This site posed a mixed chemical problem: a binder had to cover nonpolar side chains on helices and a loop while accommodating the glutamates beside them. The target was a phosphotyrosine protein phosphatase I domain-containing protein from an Acidobacteriota bacterium, and the binder was a nanobody. Nothing was measured; all structures and outcomes were computer predictions.

Target sequence: MKEILFLCQHGGAKSVIAASHFNRVAAERGLPFVATAAAAEDPYDTVPAPVADYLHREGTDVRELTPHHVAPEEIETAARIITIGCDLSGAHERWDDVPAASEDLEGSVVAIRRHVERLAEDLDGDR

Starting nanobody: DVQLQASGGGSVQAGGSLRLSCVASQNGIRIFMRGWYRQVPGSQRERVALITDGGTDLAGSVEGRFTISRDNAKNSIYLQMNNLKPEDSAVYYCRALTIMSYWGQGTQVTVSS

A model of the two together, with the target as the first chain:
């Protein structure tokens, strides 16, 4: 099992949506990857309620998860590091066209799903 | 929320053995037990032994002396540490993955010369 690390500014919205959707897609397609989320900057105390409610309706309960600032160990062991509207030196991919979830949650979800689908196809092709 | 309980640390003389255990508690979310890291004061956490796709990944400094294993039924991983050396003294942390990365509280290993 290889690690995918998704980062967003506060680790509680875009990166959580990305990791949740990627993990579902990877499981469905038998891809040997698992994704996690972290903050590139100051983490939220909790996953924001609109995001948690959305993911709960899709069968993923994130209400008790606590966002955290990315640790150097997470960077070291990740096979891929993807930033979503934030910066990290050495990231493998950048998704800079995702709207802020607090401003446009539907648009954020749609953009993230498109990126996750492309990422999953790329990883499947590398098998 | 995922909680990881690490245990099995302690003091031993050089050449001795210890076995570390880490148990995850979680409902309704797939958990991947990743492996073990260690940290000495003033240093960054370093990889010790990880579960990988189809195998394990051991740091060069512990290869041949440490073995990682898992029990999926108990959401547990174990680190068998043989032929311990003073440089193995550290706080040992287990790590698990879901949507977030989780760390155990750490268990101290002290090896006397």
């Amino acid at each position: 099992m290889k690690e995918i690390l998704f980062l967003c500014q506060h680790g509680g919205a875009k990166s959580v949506i990305a990791a949740s959707h990627f993990n579902r897609v990877a499981a469905e397609r038998g891809l040997p990857f698992v994704a996690t989320a972290a903050a590139a900057e100051d983490p939220y105390d909790t996953v924001p309620a609109p995001v948690a409610d959305y993911l709960h309706r899709e069968g993923t309960d994130v209400r008790e998860l606590t966002p955290h600032h990315v640790a150097p160990e997470e960077i070291e062991t990740a096979a891929r590091i993807i930033t979503i509207g934030c910066d990290l030196s050495g990231a493998h991919e950048r998704w800079d066209d995702v709207p802020a979830a607090s401003e446009d949650l539907e648009g954020s979800v749609v953009a993230i799903r498109r990126h996750v689908e492309r990422l999953a196809e790329d990883l499947d092709g590398d098998r | 929320d995922v909680q990881l309980q690490a245990s099995g640390g302690g003091s031993v003389q050089a050449g001795g053995s210890l076995r570390l255990s880490c148990v995850a508690s979680q409902n309704g979310i797939r958990i991947f037990m990743r492996g073990w890291y260690r940290q000495v004061p003033g240093s960054q956490r370093e990889r010790v032994a990880l579960i990988t796709d189809g195998g394990t990944d051991l740091a060069g400094s512990v290869e041949g002396r440490f073995t990682i294993s898992r029990d999926n039924a108990k959401n547990s991983i174990y680190l068998q540490m043989n032929n311990l050396k003073p440089e193995d003294s550290a706080v040992y942390y287990c790590r698990a993955l879901t949507i977030m990365s989780y760390w155990g509280q750490g268990t101290q290993v002290t090896v006397s010369s």

Numbering runs sequentially along each chain rather than following an antibody scheme. Every change was made to the binder, on the best design so far (the baseline).

## Trial 1

With F32W and Y102L, the binder likely ranked above the starting design. In CDR1, F32 had touched only target M1, whereas the larger indole also reached N23 and V34, plausibly burying more surface. In CDR3, Y102 had grazed target L65, and leucine made no lasting contact. Both changes entered the baseline.

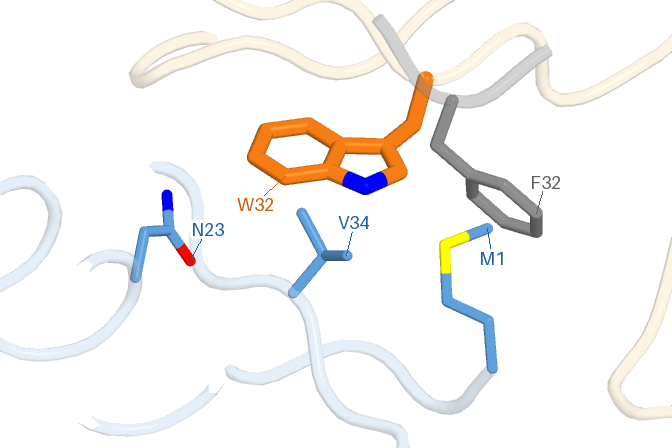
F32W beside target M1, N23 and V34, with the old side chain gray, the new one orange and target residues blue. Dashes in these pictures mark polar contacts in a single prediction; some don't hold up in repeat predictions, and the text doesn't count them.

## Trial 2

R34H, L97Y and S101H were predicted to destabilize the complex greatly. CDR1's R34 had formed a salt bridge with target E3, which the shorter, mostly neutral histidine lost. In CDR3, Y97 hydrogen-bonded to target E3 but gave up leucine's contact with T36, while H101 hydrogen-bonded to E74. These bonds apparently could not repay the losses.

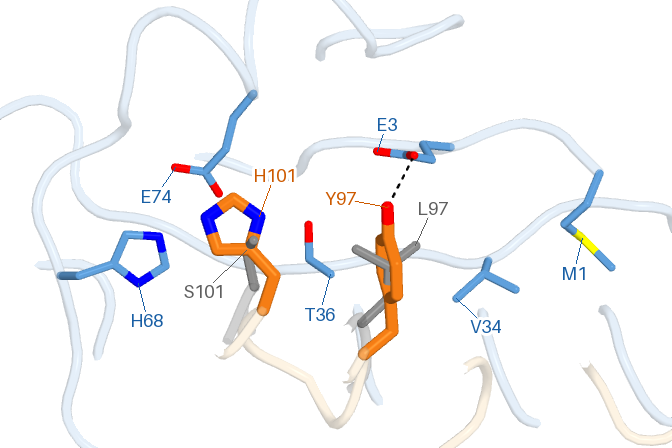
L97Y and S101H near target E3, V34, T36 and E74.

## Trial 3

Introducing R34Y and I99H sharply decreased predicted affinity. Position 34 again lost its salt bridge. In CDR3, H99 kept the backbone hydrogen bond to target A37, but traded isoleucine's packing against helix residues V16 and S20 for contact with L65. A polar ring may have suited that largely nonpolar pocket poorly.

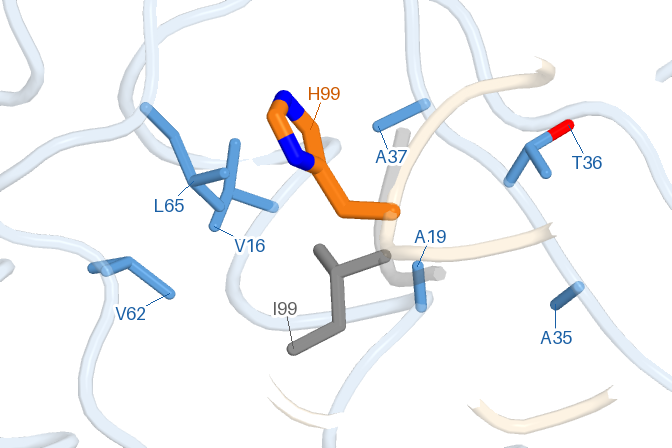
I99H near target V16, A37 and L65.

## Trial 4

What R95E and L97I did, basically, was reduce modelled binding severely. CDR3's R95 had paired with target E3 and hydrogen-bonded to T77, so a glutamate there probably faced repulsion. The variant had no reliable placement, leaving the isoleucine's role unknown.

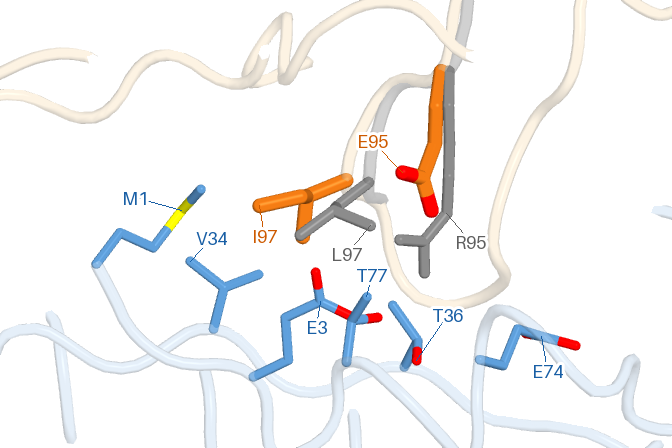
R95E and L97I laid onto the baseline's pose, near target E3, V34, T36 and T77.

## Trial 5

Introducing L97H and M100Q was expected to lower binding substantially. L97 had rested on the target's strands at E3, V34 and T36, and CDR3's M100 on loop residues L65, T66 and P67. No dependable complex emerged, perhaps because two hydrophobic contacts became polar at once.

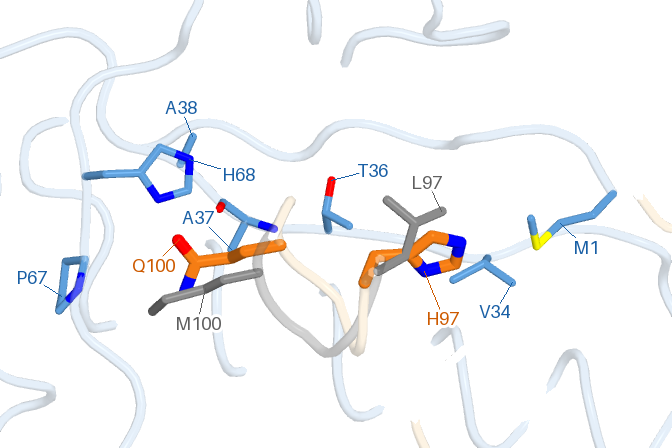
L97H and M100Q laid onto the baseline's pose, near target V34, T36 and P67.

## Trial 6

With D53I and I99W present, the predicted hold on the target loosened drastically. CDR2's D53 had lain against target M1, and I99 against V16 and S20. Tryptophan may have been too bulky for that pocket, though the model could not place the binder with confidence.

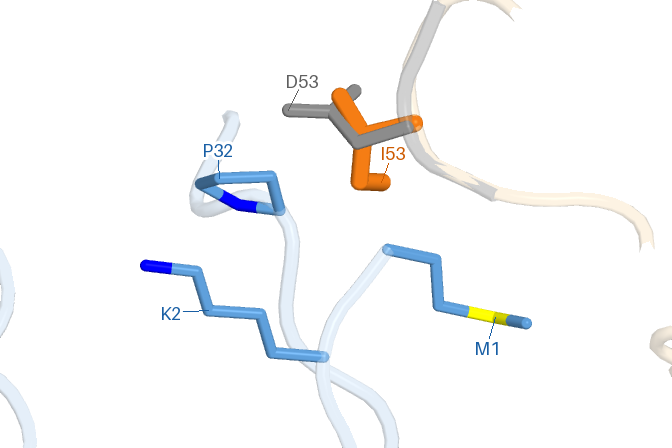
D53I laid onto the baseline's pose, near target M1, K2 and P32.

## Trial 7

With L97I and I99V, the binder likely ranked above the baseline. I97 kept leucine's three partners. V99 retained target V16, S20 and the A37 backbone bond and added V62, suggesting that the smaller side chain seated more comfortably. Binder Y37 and S101 gained hydrogen bonds to target T77 and E74, respectively, while R95 lost its bond to T77. Both changes were carried forward, their contributions unseparated.

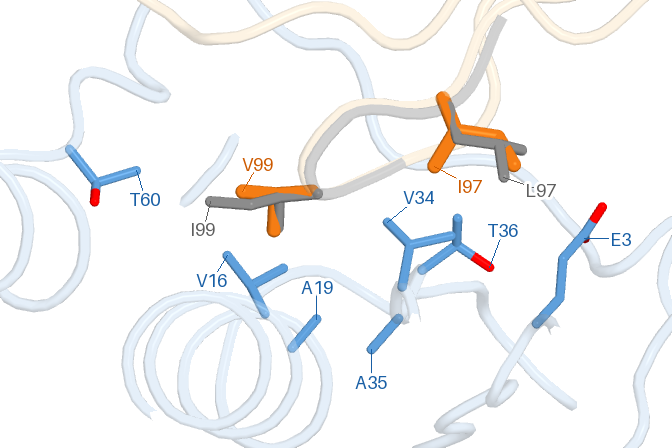
L97I and I99V near target E3, V16, V34 and T36.

## Trial 8

The computed outcome of R34E, D53Y and T98W was a far less stable complex. R34E put a negative charge where arginine had paired with target E3, a plausible source of repulsion. D53 and CDR3's T98 had only brushed the target, and without a trustworthy pose the effect of their aromatic replacements was unclear.

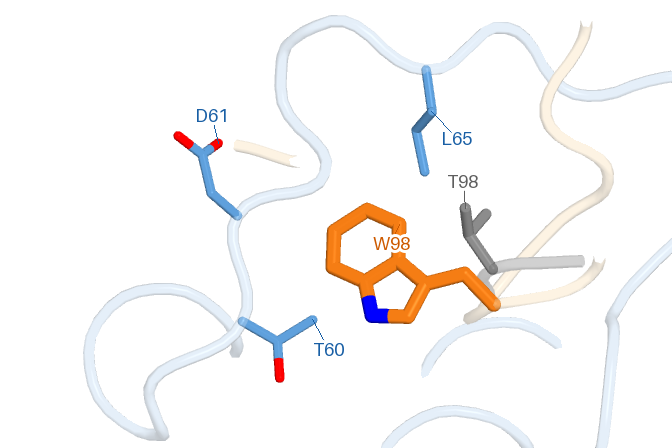
T98W near target T60, D61 and L65.

## Trial 9

Introducing N27L, I97L and V99R greatly decreased predicted affinity. CDR1's N27 had made no consistent contact, and I97L restored an earlier residue. That made V99R the main suspect, since it put a long, charged side chain where valine had met target V16, S20 and V62. No convincing arrangement was found to check this.

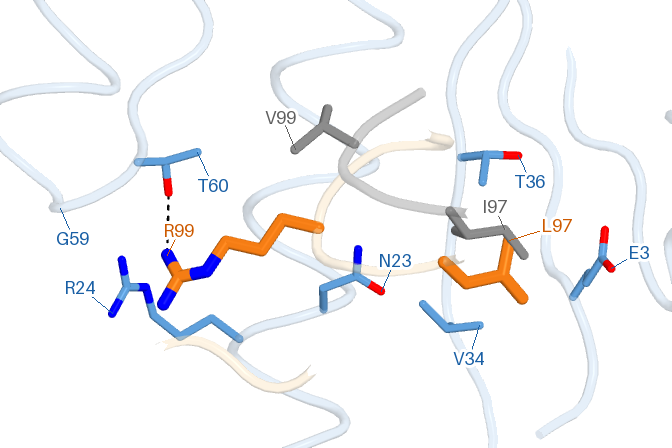
I97L and V99R near target E3, N23, V34 and T36.

## Trial 10

T98Y, V99M and S101Y reduced modelled binding by a wide margin. Y98 reached target D61 and L65, M99 added A19 and L65 to valine's partners, and Y101 hydrogen-bonded to E3. However, binder framework residues Y37, Q44 and R45 lost their contacts with target T77, P72 and E73, respectively. The bulkier CDR3 may have levered the framework away.

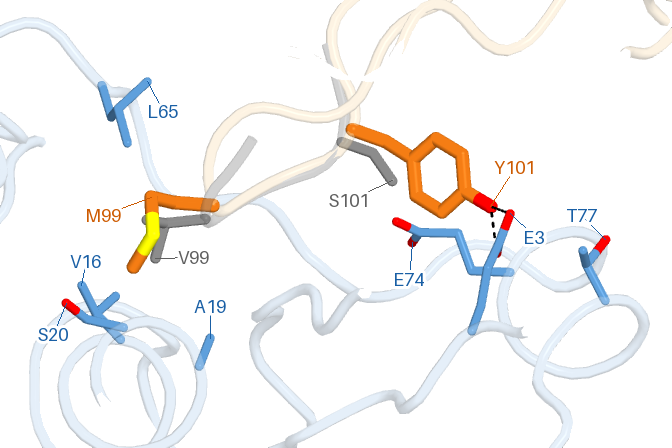
V99M and S101Y near target E3, V16, A19, L65 and E74.

## Trial 11

Introducing R95K and I97K was expected to lower binding steeply. K95 paired with target E73 instead of E3, while K97 took over E3 and kept isoleucine's packing partners. The same three framework contacts disappeared as in trial 10, so rearranging the charge pairs may have shifted the whole binder.

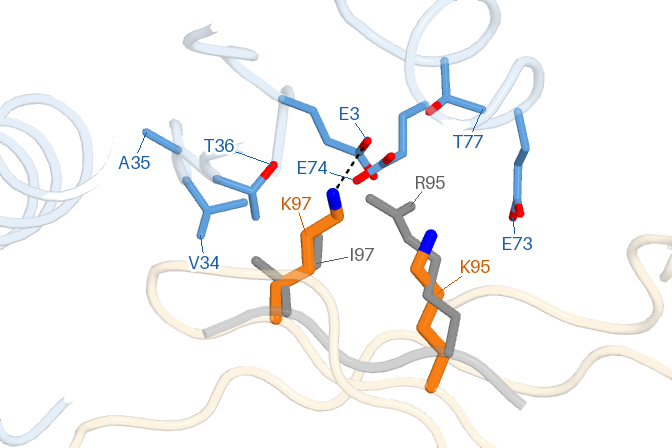
R95K and I97K near target E3, V34, T36 and E73.

## Trial 12

With M33E, L58Y and M100F present, the predicted hold tightened. F100 kept methionine's contacts with target L65, T66 and P67 and added V16, A37, V47 and H68, as though the ring filled a broad hollow. CDR1's E33, at a previously unengaged position, hydrogen-bonded to the backbone of target M1, despite sitting near the like-charged E3. CDR2's position 58 stayed off the interface. Binder W32 moved from target M1 and V34 to helix residues N23, R24 and A27.

Phenylalanine looked the likeliest contributor, but was never tested alone. All three changes joined the baseline.

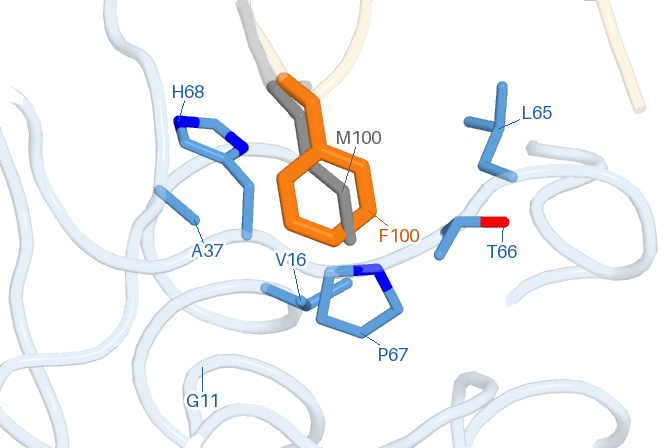
M100F among target V16, A37, L65, T66, P67 and H68.

## Trial 13

With I29V, V99I and S101K, the binder likely ranked below the baseline. CDR1's position 29 touched target L65 either way. K101 formed salt bridges with target E3 and E73, where serine had contributed little. But V99 had been contacting target V16, A19, S20 and V62, and isoleucine kept only V16 of these. Binder F100 also lost target V47.

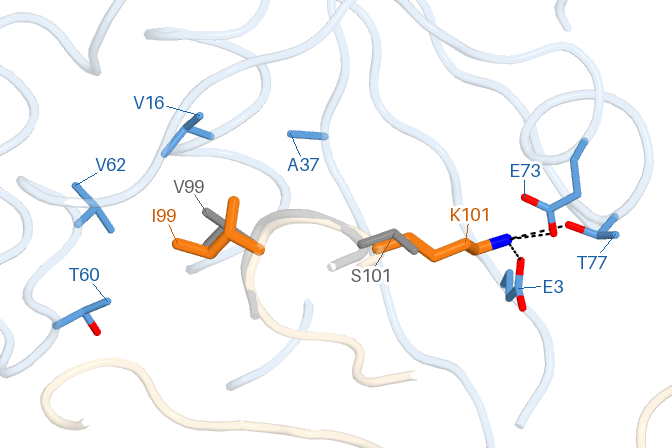
V99I and S101K near target E3, V16, V62 and E73.

## Trial 14

V99I and S101K were predicted to destabilize the complex. With I29 retained, I99 kept more of the pocket and touched target L65, yet still missed V62, and F100 again lost V47. Lysine's two salt bridges recurred without making the pair favorable.

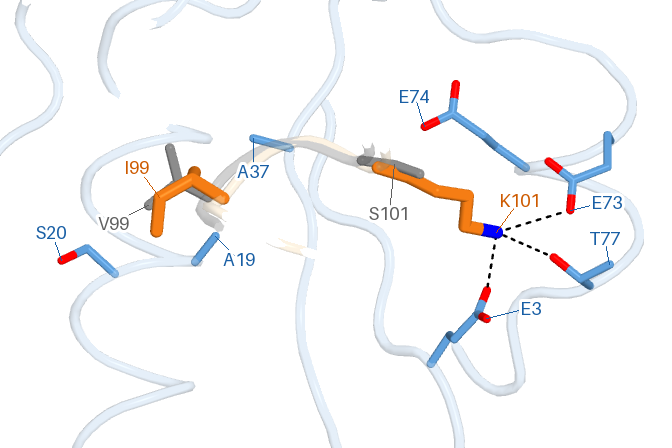
V99I and S101K near target E3, A19, S20 and E73.

## Trial 15

Introducing G54R and V99I decreased predicted affinity. In CDR2, arginine hydrogen-bonded to the backbone of target L31, where glycine had been unengaged. I99 lost target A19 and V62, and F100 lost V47, this time with no lysine at 101.

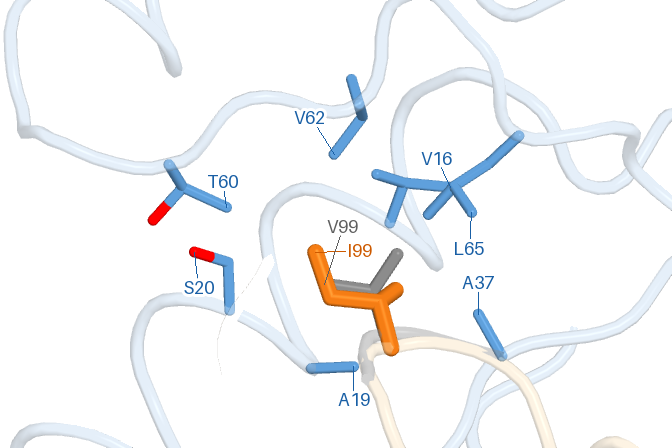
V99I near target V16, A19, S20 and V62.

## Trial 16

What T98S and V99I did was reduce modelled binding. Serine preserved threonine's backbone hydrogen bond to target N23, although neighboring I97 slipped off T36. The losses at positions 99 and 100 matched those in trial 15.

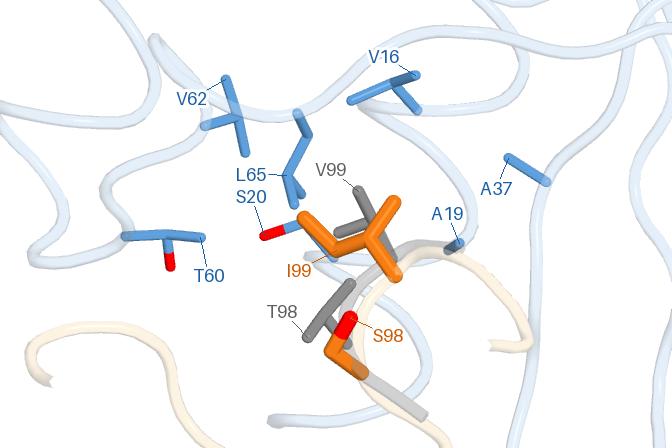
T98S and V99I near target V16, A19, S20 and V62.

## Trial 17

Introducing I29V and V99I was expected to lower binding. V29 still touched target L65, while the V62 and V47 contacts vanished again. That recurring pattern suggested that isoleucine's extra carbon kept both 99 and F100 from seating fully, although V99I was never tried alone.

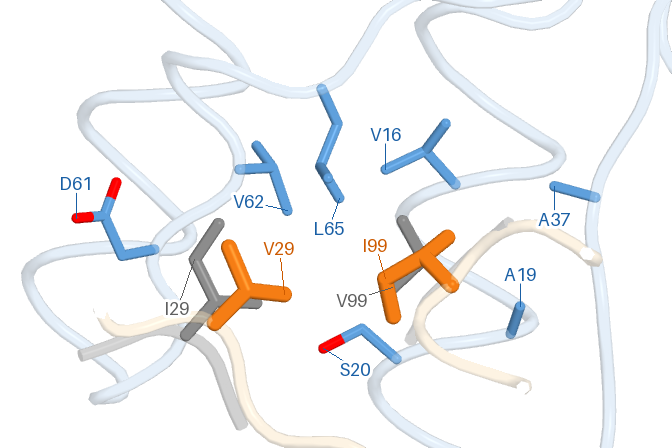
I29V and V99I near target V16, A19, V62 and L65.

## Trial 18

With G54R and I97L present, the predicted hold loosened. R54 hydrogen-bonded to the backbone of target G30, and L97 added E3 to isoleucine's partners, V34 and T36. Binder V99 lost target V62, which may have mattered, but the contacts did not settle which change was responsible.

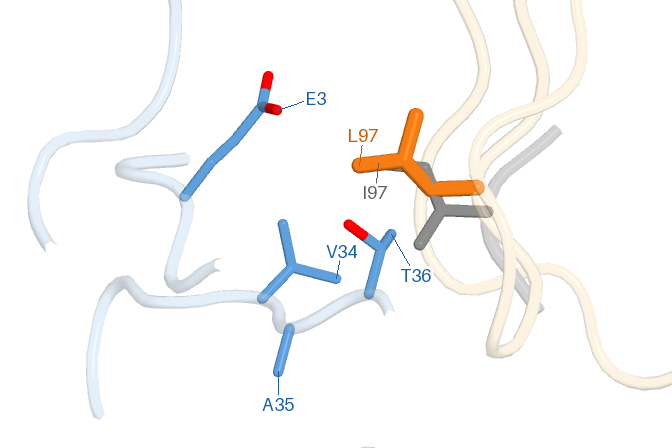
I97L near target E3, V34, A35 and T36.

## What this target wants

The best design came from trial 12 and was predicted to bind far better than the start. It carried F32W, M33E, L58Y, L97I, I99V, M100F and Y102L.

Final sequence: DVQLQASGGGSVQAGGSLRLSCVASQNGIRIWERGWYRQVPGSQRERVALITDGGTDYAGSVEGRFTISRDNAKNSIYLQMNNLKPEDSAVYYCRAITVFSLWGQGTQVTVSS

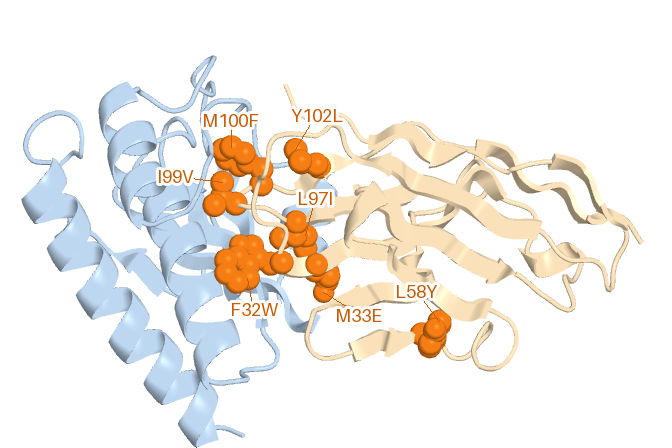
The final complex, with the target pale blue, the binder pale orange and side chains that differ from the start as orange spheres.

The predictions favored an interface carried by CDR3. Position 99 suited a small hydrophobe, valine, against target V16, A19, S20 and V62, with its backbone bonded to A37. Position 100 suited phenylalanine in the broader hollow between V16, V47 and the L65–H68 loop. Isoleucine at 97 covered target V34 and T36, and arginine at 95 paired with E3. In CDR1, the favored designs had tryptophan at 32 and kept arginine at 34, although R34 had no firm contact in the final model.

Because changes came in groups, individual assignments remained inferences. The predictions argued against acidic residues at 34 or 95, polar or charged residues at 97, and anything larger than valine at 99. They also disfavored adding hydrogen bonds or salt bridges when the price was poorer pocket packing or lost framework contact.